The starting design is a 118-residue nanobody that sits against an acidic helix, and the loop just after it, in a 2Fe-2S ferredoxin from Hyphomicrobiales.

The target sequence: MTRLIVTAGDGTRHEVEAADGLSLMEALRPLDIGIAGECEGSAACASCHVWVADAWIARLPEPEDAEADMLDCAFNTRAGSRLSCQLRVGPELEGLEVTVPHA

The starting nanobody: EVQLVESGGGLVQPGRSLTLSCAASGFTSSSYPMGWYRQAPGKQRELVAAILYEMTNYADSVKGRFTISRDNAKNSIYLQMNSLRPEDTALYYCARKERGLLWEDGVWGQGTQVTVSS

Backbone model:
């Protein structure tokens, strides 16, 4: 189990225990806070877009081309923008902080 | 010179459709993320649709009603707006983004007015 910290668009903070091996999107989607998966994790939509906290940006693998392309179509992007379906829950993500993008 | 010129705006009744066009010049539009913003009086500008290659993204408020498309032969993008509502009244801008940068830092057209009123 890996602990994740997610802040909803309204500022509400959620701490989640997630099974290793899930995508980050799959771990966050049950919270019903605006993380969808309309393309089922294929990087063909931005409905799983999250902002990764600054301290975590360099610790994560670089986005692959499909993720980078879709992020270029995403709304409200910033330096830490990632598609949560492209990140895998595991021990290396213990304490990861993400925010649901908002205007 | 890079330029974006919007057209197709007008006055329409609620429930009707309208198609906006954006002619790009000075660059190949299919190589860049392109999109449509709108700004209603007294409101902040909002991105409503974006396209890169075959990928599209839409604001929730327009999903199912608006469709962005591209015609590479005409170096143009379009916004098909169906089932228009008074809330869609705004100045609509075409925008080009640099890969990996913000939409706000891109190139913008002058806008075309869409007014939805009975």
């Amino acid at each position: 189990m890996t602990r994740l910290i997610v802040t909803a668009g309204d500022g509400t903070r959620h701490e989640v225990e997630a099974a290793d091996g899930l995508s980050l999107m799959e771990a966050l989607r049950p919270l019903d806070i605006g993380i969808a998966g309309e393309c089922e994790g294929s990087a063909a939509c931005a409905s799983c877009h999250v902002w990764v906290a600054d301290a975590w940006i360099a610790r994560l693998p670089e986005p692959e081309d499909a993720e980078a392309d879709m992020l270029d179509c995403a709304f409200n992007t910033r330096a830490g923008s990632r598609l949560s379906c492209q990140l895998r829950v595991g021990p290396e993500l213990e304490g990861l902080e993400v925010t649901v993008p908002h205007a | 010179e890079v330029q974006l010129v919007e057209s197709g705006g007008g006055l329409v009744q609620p429930g009707r459709s309208l198609t906006l066009s954006c002619a790009a010049s000075g660059f190949t539009s299919s190589s860049y993320p392109m999109g449509w913003y709108r700004q209603a009086p007294g409101k902040q500008r909002e991105l409503v649709a974006a396209i890169l290659y075959e990928m599209t993204n839409y604001a929730d408020s327009v999903k199912g009603r608006f469709t962005i498309s591209r015609d590479n032969a005409k170096n143009s993008i379009y916004l098909q707006m169906n089932s228009l509502r008074p809330e869609d009244t705004a100045l609509y801008y075409c925008a080009r983004k640099e890969r990996g940068l913000l939409w706000e830092d891109g190139v913008w057209g002058q806008g075309t007015q869409v007014t939805v009123s009975s």

Every structure and binding outcome here is computed rather than measured. Numbering runs sequentially along each chain, not by an antibody scheme.

In the binder's CDR3 loop, K97 forms a salt bridge with target D72, R99 with D69 and D72, and the G100 backbone hydrogen-bonds to D72. Binder P33, in CDR1, also rests on D72. In CDR2, A50, L52, Y53, M55 and N57 together cover target D69, M70, C73 and F75. From the framework, L47 meets target F75 and K63 pairs with target E38. Each variant modifies the incumbent, the best design so far.

## Positions 33 and 58

Would P33I+Y58N be predicted to bind less well than the incumbent? Yes, far less well. P33 lies against target D72 and Y58 grazes target F75, but the variant has no reliable placement. Branched isoleucine may fit poorly where compact proline sits, though either replacement could be responsible.

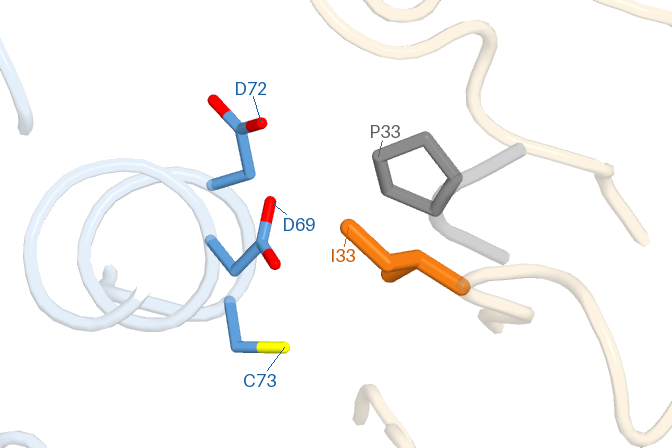
P33I near target D69, D72 and C73, with the old side chain gray, the new one orange and target residues blue. Each close-up shows one of several predicted models, with close polar atoms joined by dashes; the text follows the consensus of the predictions, so the two can differ.

## Positions 52 and 103

Is the computed effect of L52A+W103Y on affinity positive, negative, or null? Negative. L52 rests on target D69, while W103 only brushes D72 and A74. Alanine probably gives up useful packing, but the new pose is too uncertain to show it.

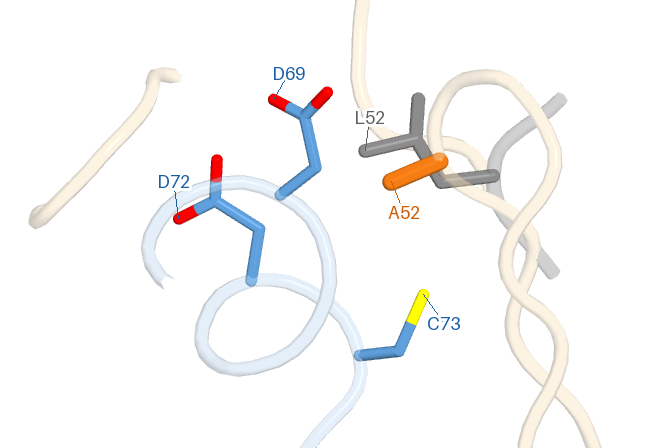
L52A beside target D69, D72 and C73.

## Positions 53, 55 and 57

For predicted binding, is Y53L+M55F+N57G an upgrade or a downgrade? A large downgrade. The original residues cover target D69, M70, C73 and F75, and N57 hydrogen-bonds to the C73 backbone. With all three changed and no dependable pose, the cause cannot be narrowed down.

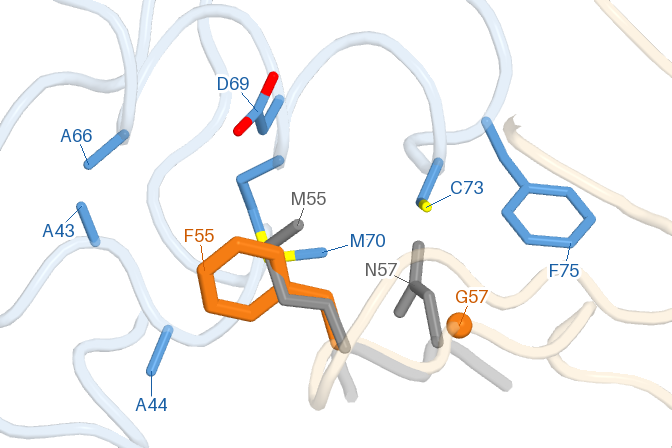
M55F and N57G near target D69, M70, C73 and F75.

## Positions 33, 57 and 97

Should we expect P33L+N57R+K97P to bind less well? Yes, much less well, with no convincing pose. Proline cannot reproduce the salt bridge from K97 to target D72, a plausible cost, although the contacts of P33 and N57 are also at stake.

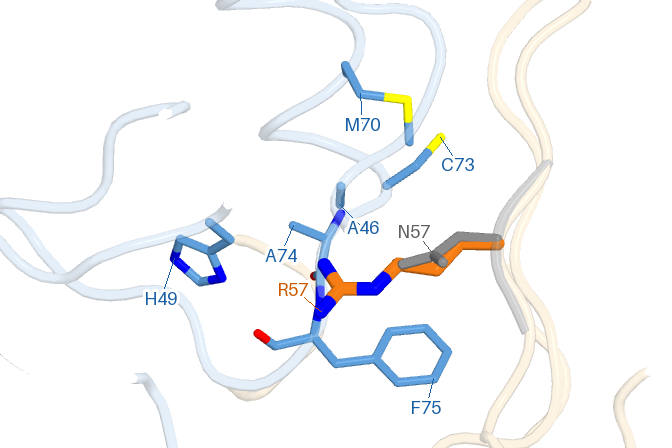
N57R, overlaid on the incumbent's pose, near target M70, C73 and F75.

## Positions 55, 56 and 100

Does M55W+T56L+G100R have a positive, negative, or null effect on modelled affinity? Negative. M55 lies on target D69 and M70, T56 skims M70, and the G100 backbone bonds to D72. All three side chains grow, so crowding is possible, but the new contacts cannot be read with confidence.

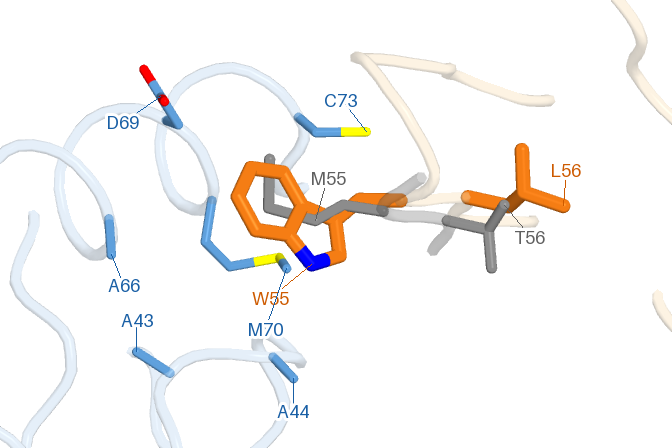
M55W and T56L near target D69, M70 and C73.

## Positions 57 and 99

Is N57Q+R99N a predicted upgrade or downgrade? A steep downgrade, and its placement is uncertain. Neutral asparagine cannot replace the salt bridges from R99 to target D69 and D72, and the longer glutamine may misplace the amide that bonds to target C73.

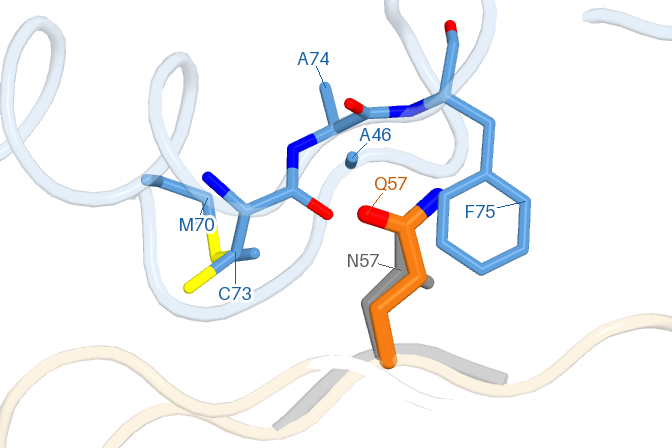
N57Q, overlaid on the incumbent's pose, near target M70, C73 and F75.

## Positions 100 and 101

Would G100R+L101G bind less well in the predictions? No, it would bind better, and it becomes the incumbent. R100 keeps the backbone bond to target D72, rests on A68, and adds salt bridges to D65, D69 and D72. G101 grazes D72, whereas L101 has no steady contact.

Binder L52 gains contact with target D72, while R99 loses D72 and Y53 leaves target D69. Arginine's long, positive side chain seems well suited to these clustered carboxylates. Its earlier poor showing may reflect the accompanying M55W+T56L, or a need for flexible G101.

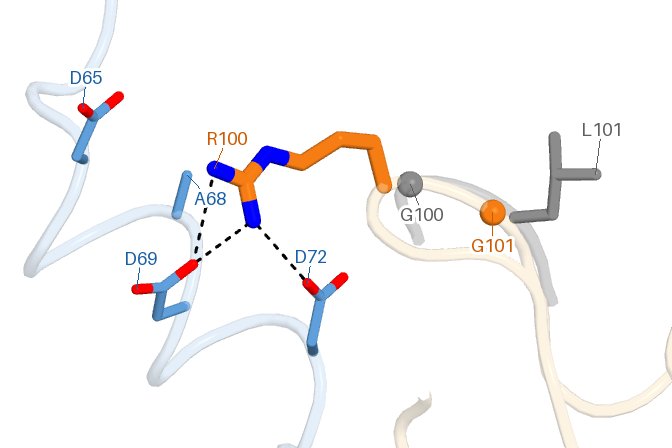
G100R and L101G beside target D65, A68, D69 and D72.

## Positions 55 and 99

Is the effect of M55N+R99K on predicted affinity positive, negative, or null? Positive, and both replacements carry forward. N55 keeps target M70 but gives up D69, while K99 preserves the D69 salt bridge. Packing gains elsewhere include Y53 on target D69 and K97 on target D72. Shorter side chains may let the loops settle, though neither replacement earns sole credit.

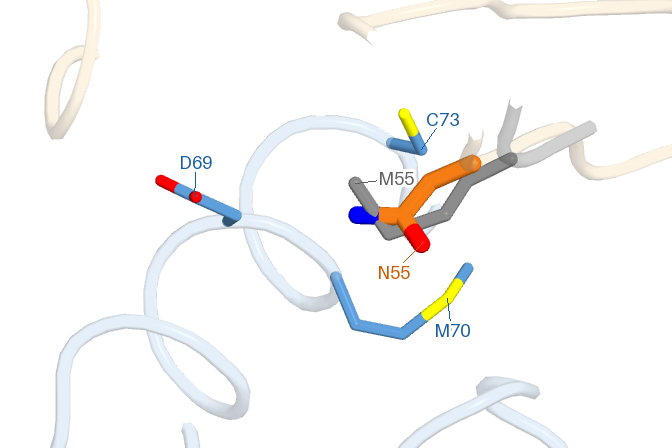
M55N beside target D69, M70 and C73.

## Positions 53 and 100

For modelled binding, is Y53L+R100G an upgrade or a downgrade? A downgrade. Glycine keeps the backbone bond to target D72 but forfeits arginine's three salt bridges and its contact with A68. L53 scarcely reaches target D69, and K99 loses its bridge there. Lost charge pairing is the likely cost.

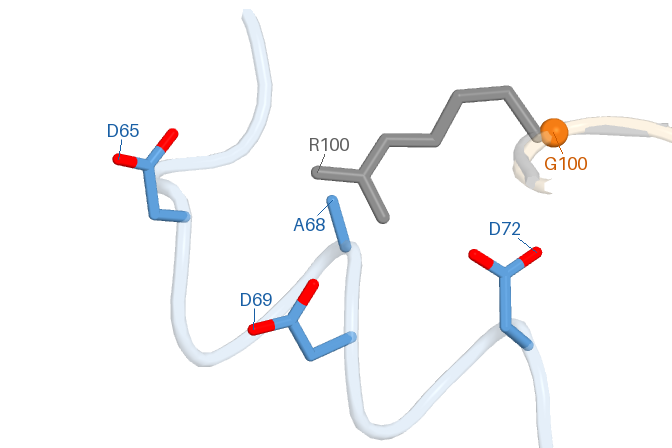
R100G beside target D65, A68, D69 and D72.

## Positions 50 and 57

Would A50W+N57W be expected to bind less well than the incumbent? Yes, by a wide margin. A50 and N57 both sit against target C73. Two tryptophans probably overfill that space, and no trustworthy pose emerges.

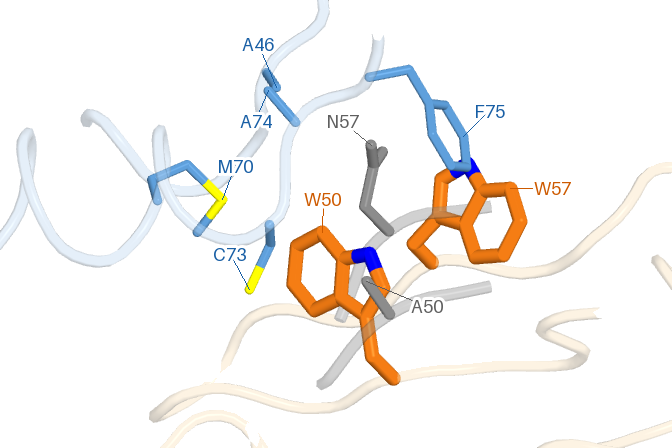
A50W and N57W near target M70, C73 and F75.

## Positions 53 and 99

Does Y53L+K99R raise computed affinity, lower it, or leave it alone? It leaves it about the same, so the incumbent stays. Arginine bridges to target D69 as lysine does, while L53 largely withdraws from it. Tyrosine thus looks dispensable here, which points to R100G as the main liability in Y53L+R100G.

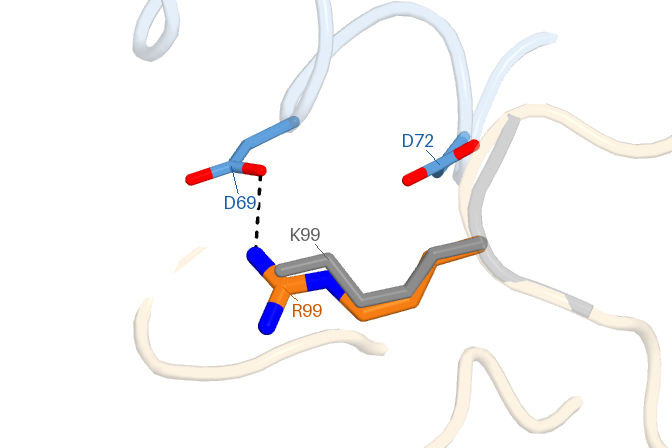
K99R beside target D69 and D72.

## Positions 59 and 99

Is A59V+K99H an upgrade or a downgrade for predicted binding? A downgrade. Valine settles on target F75, which alanine only skims, but H99 loses the bridge to target D69 and merely brushes D72. Histidine is shorter and mostly uncharged, which may outweigh the added packing.

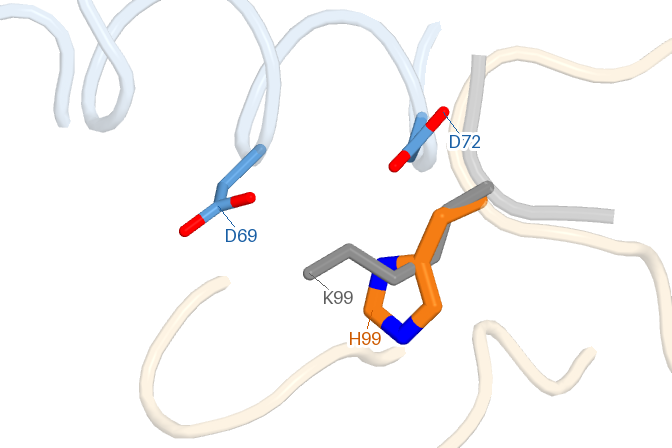
K99H beside target D69 and D72.

## Positions 55, 57 and 100

Is N55M+N57G+R100G predicted to bind less well? Yes, far less well. M55 regains target D69, but G57 loses asparagine's packing and its bond to target C73, and G100 sheds three salt bridges. The bridges from binder K63 and K99 also vanish, as does L52's contact with target D72. Weakening both loops together may explain the size of the drop.

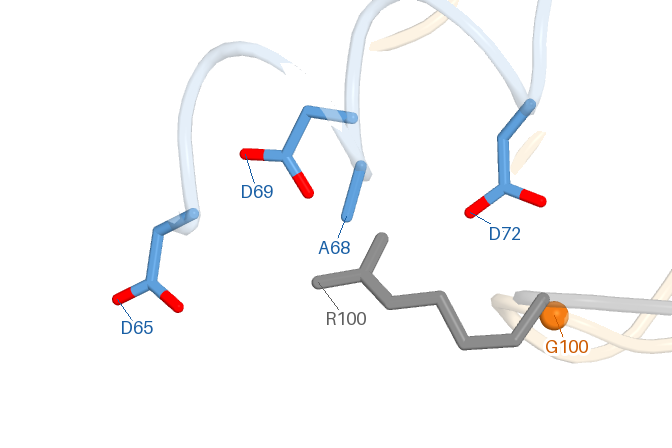
R100G near target D65, A68, D69 and D72.

## Positions 100 and 104

Is the modelled effect of R100H+E104R positive, negative, or null? Negative. H100 retains only the backbone bond to target D72, and position 104 has no steady contact before or after. Binder D60 also comes near the like-charged target E38. Positive charge apparently helps only where it reaches the target's acids.

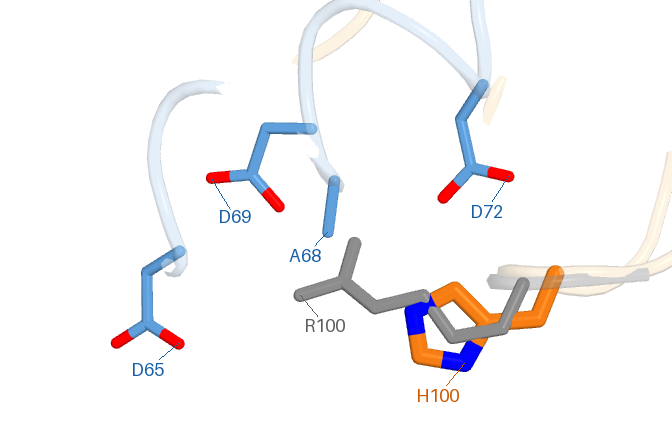
R100H beside target D65, A68, D69 and D72.

## Positions 55, 57 and 97

For computed binding, is N55K+N57Y+K97N an upgrade or a downgrade? A severe downgrade, with no credible pose. N97 lacks the charge to pair with target D72, and the larger residues at 55 and 57 may crowd target M70 and C73.

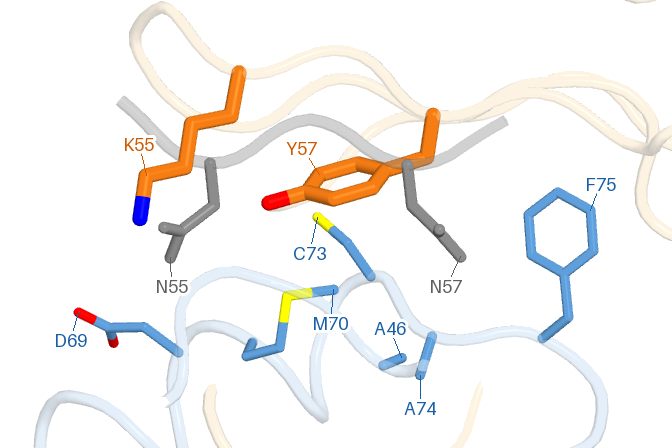
N55K and N57Y near target D69, M70, C73 and F75.

## Positions 53, 99 and 101

Would Y53L+K99T+G101F be expected to bind less well? Yes, much less well. Threonine cannot maintain the salt bridge to target D69, and phenylalanine may constrain the loop where glycine grazes D72. The placement is unreliable, so both explanations are tentative.

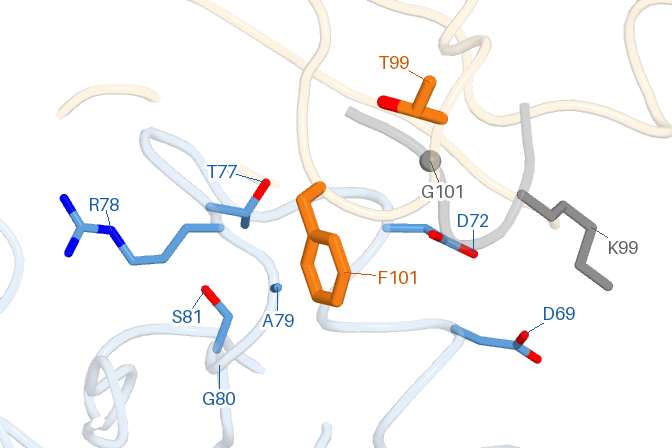
K99T and G101F, overlaid on the incumbent's pose, with target D69, D72 and T77 through S81.

## Positions 57, 58 and 59

Is the effect of N57G+Y58M+A59K on predicted affinity positive, negative, or null? Positive, making this the incumbent. K59 lies against target F75, presumably through its hydrocarbon stem, while M58 only grazes that ring, as tyrosine does. Yet G57 gives up asparagine's packing and its bond to target C73, and K63 loses target E38. The contacts explain the gain only partly, but N57 is evidently replaceable in this setting.

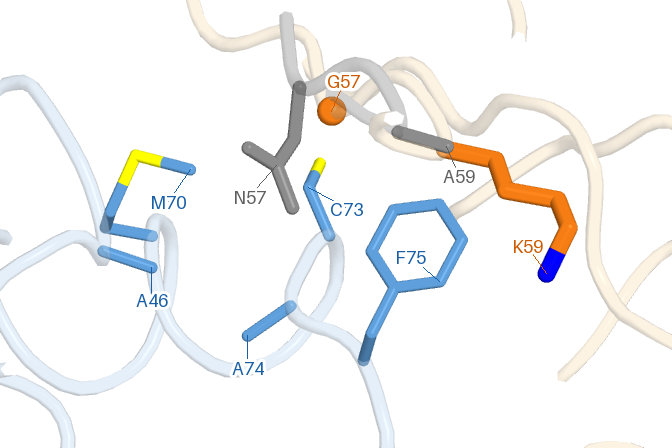
N57G and A59K near target M70, C73 and F75.

## What the target wants

The best design carries M55N+N57G+Y58M+A59K+R99K+G100R+L101G. Its interface is confidently modelled, and it is predicted to bind far better than the start.

Its sequence: EVQLVESGGGLVQPGRSLTLSCAASGFTSSSYPMGWYRQAPGKQRELVAAILYENTGMKDSVKGRFTISRDNAKNSIYLQMNSLRPEDTALYYCARKEKRGLWEDGVWGQGTQVTVSS

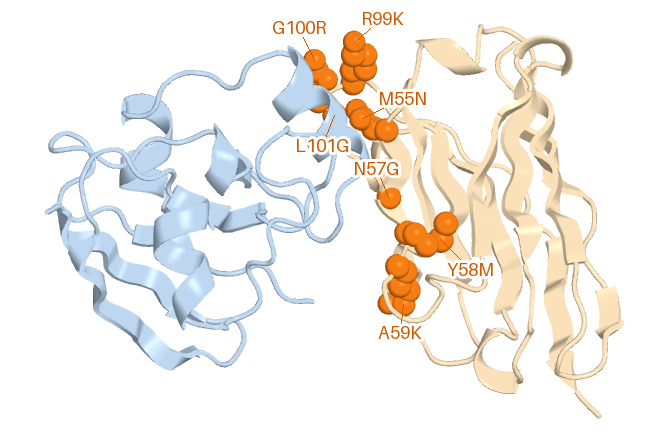
The final complex, with the target pale blue, the binder pale orange and side chains that differ from the start as orange spheres.

The predictions favor long, positive side chains facing target D65, D69 and D72: arginine at binder position 100, alongside glycine at 101, with lysine or arginine at 99 and lysine kept at 97. Around these charges they favor modest packing, with P33 and L52 on target D72, A50 on target C73, N55 on target M70, and L47 and K59 on target F75. Position 57 accommodates asparagine, or glycine when M58 and K59 accompany it.

They disfavor removing the charge at 97, 99 or 100, and putting bulky side chains at 50, 55 or 57. Because every variant combines replacements, these preferences are inferred from combinations and may not hold for each replacement alone.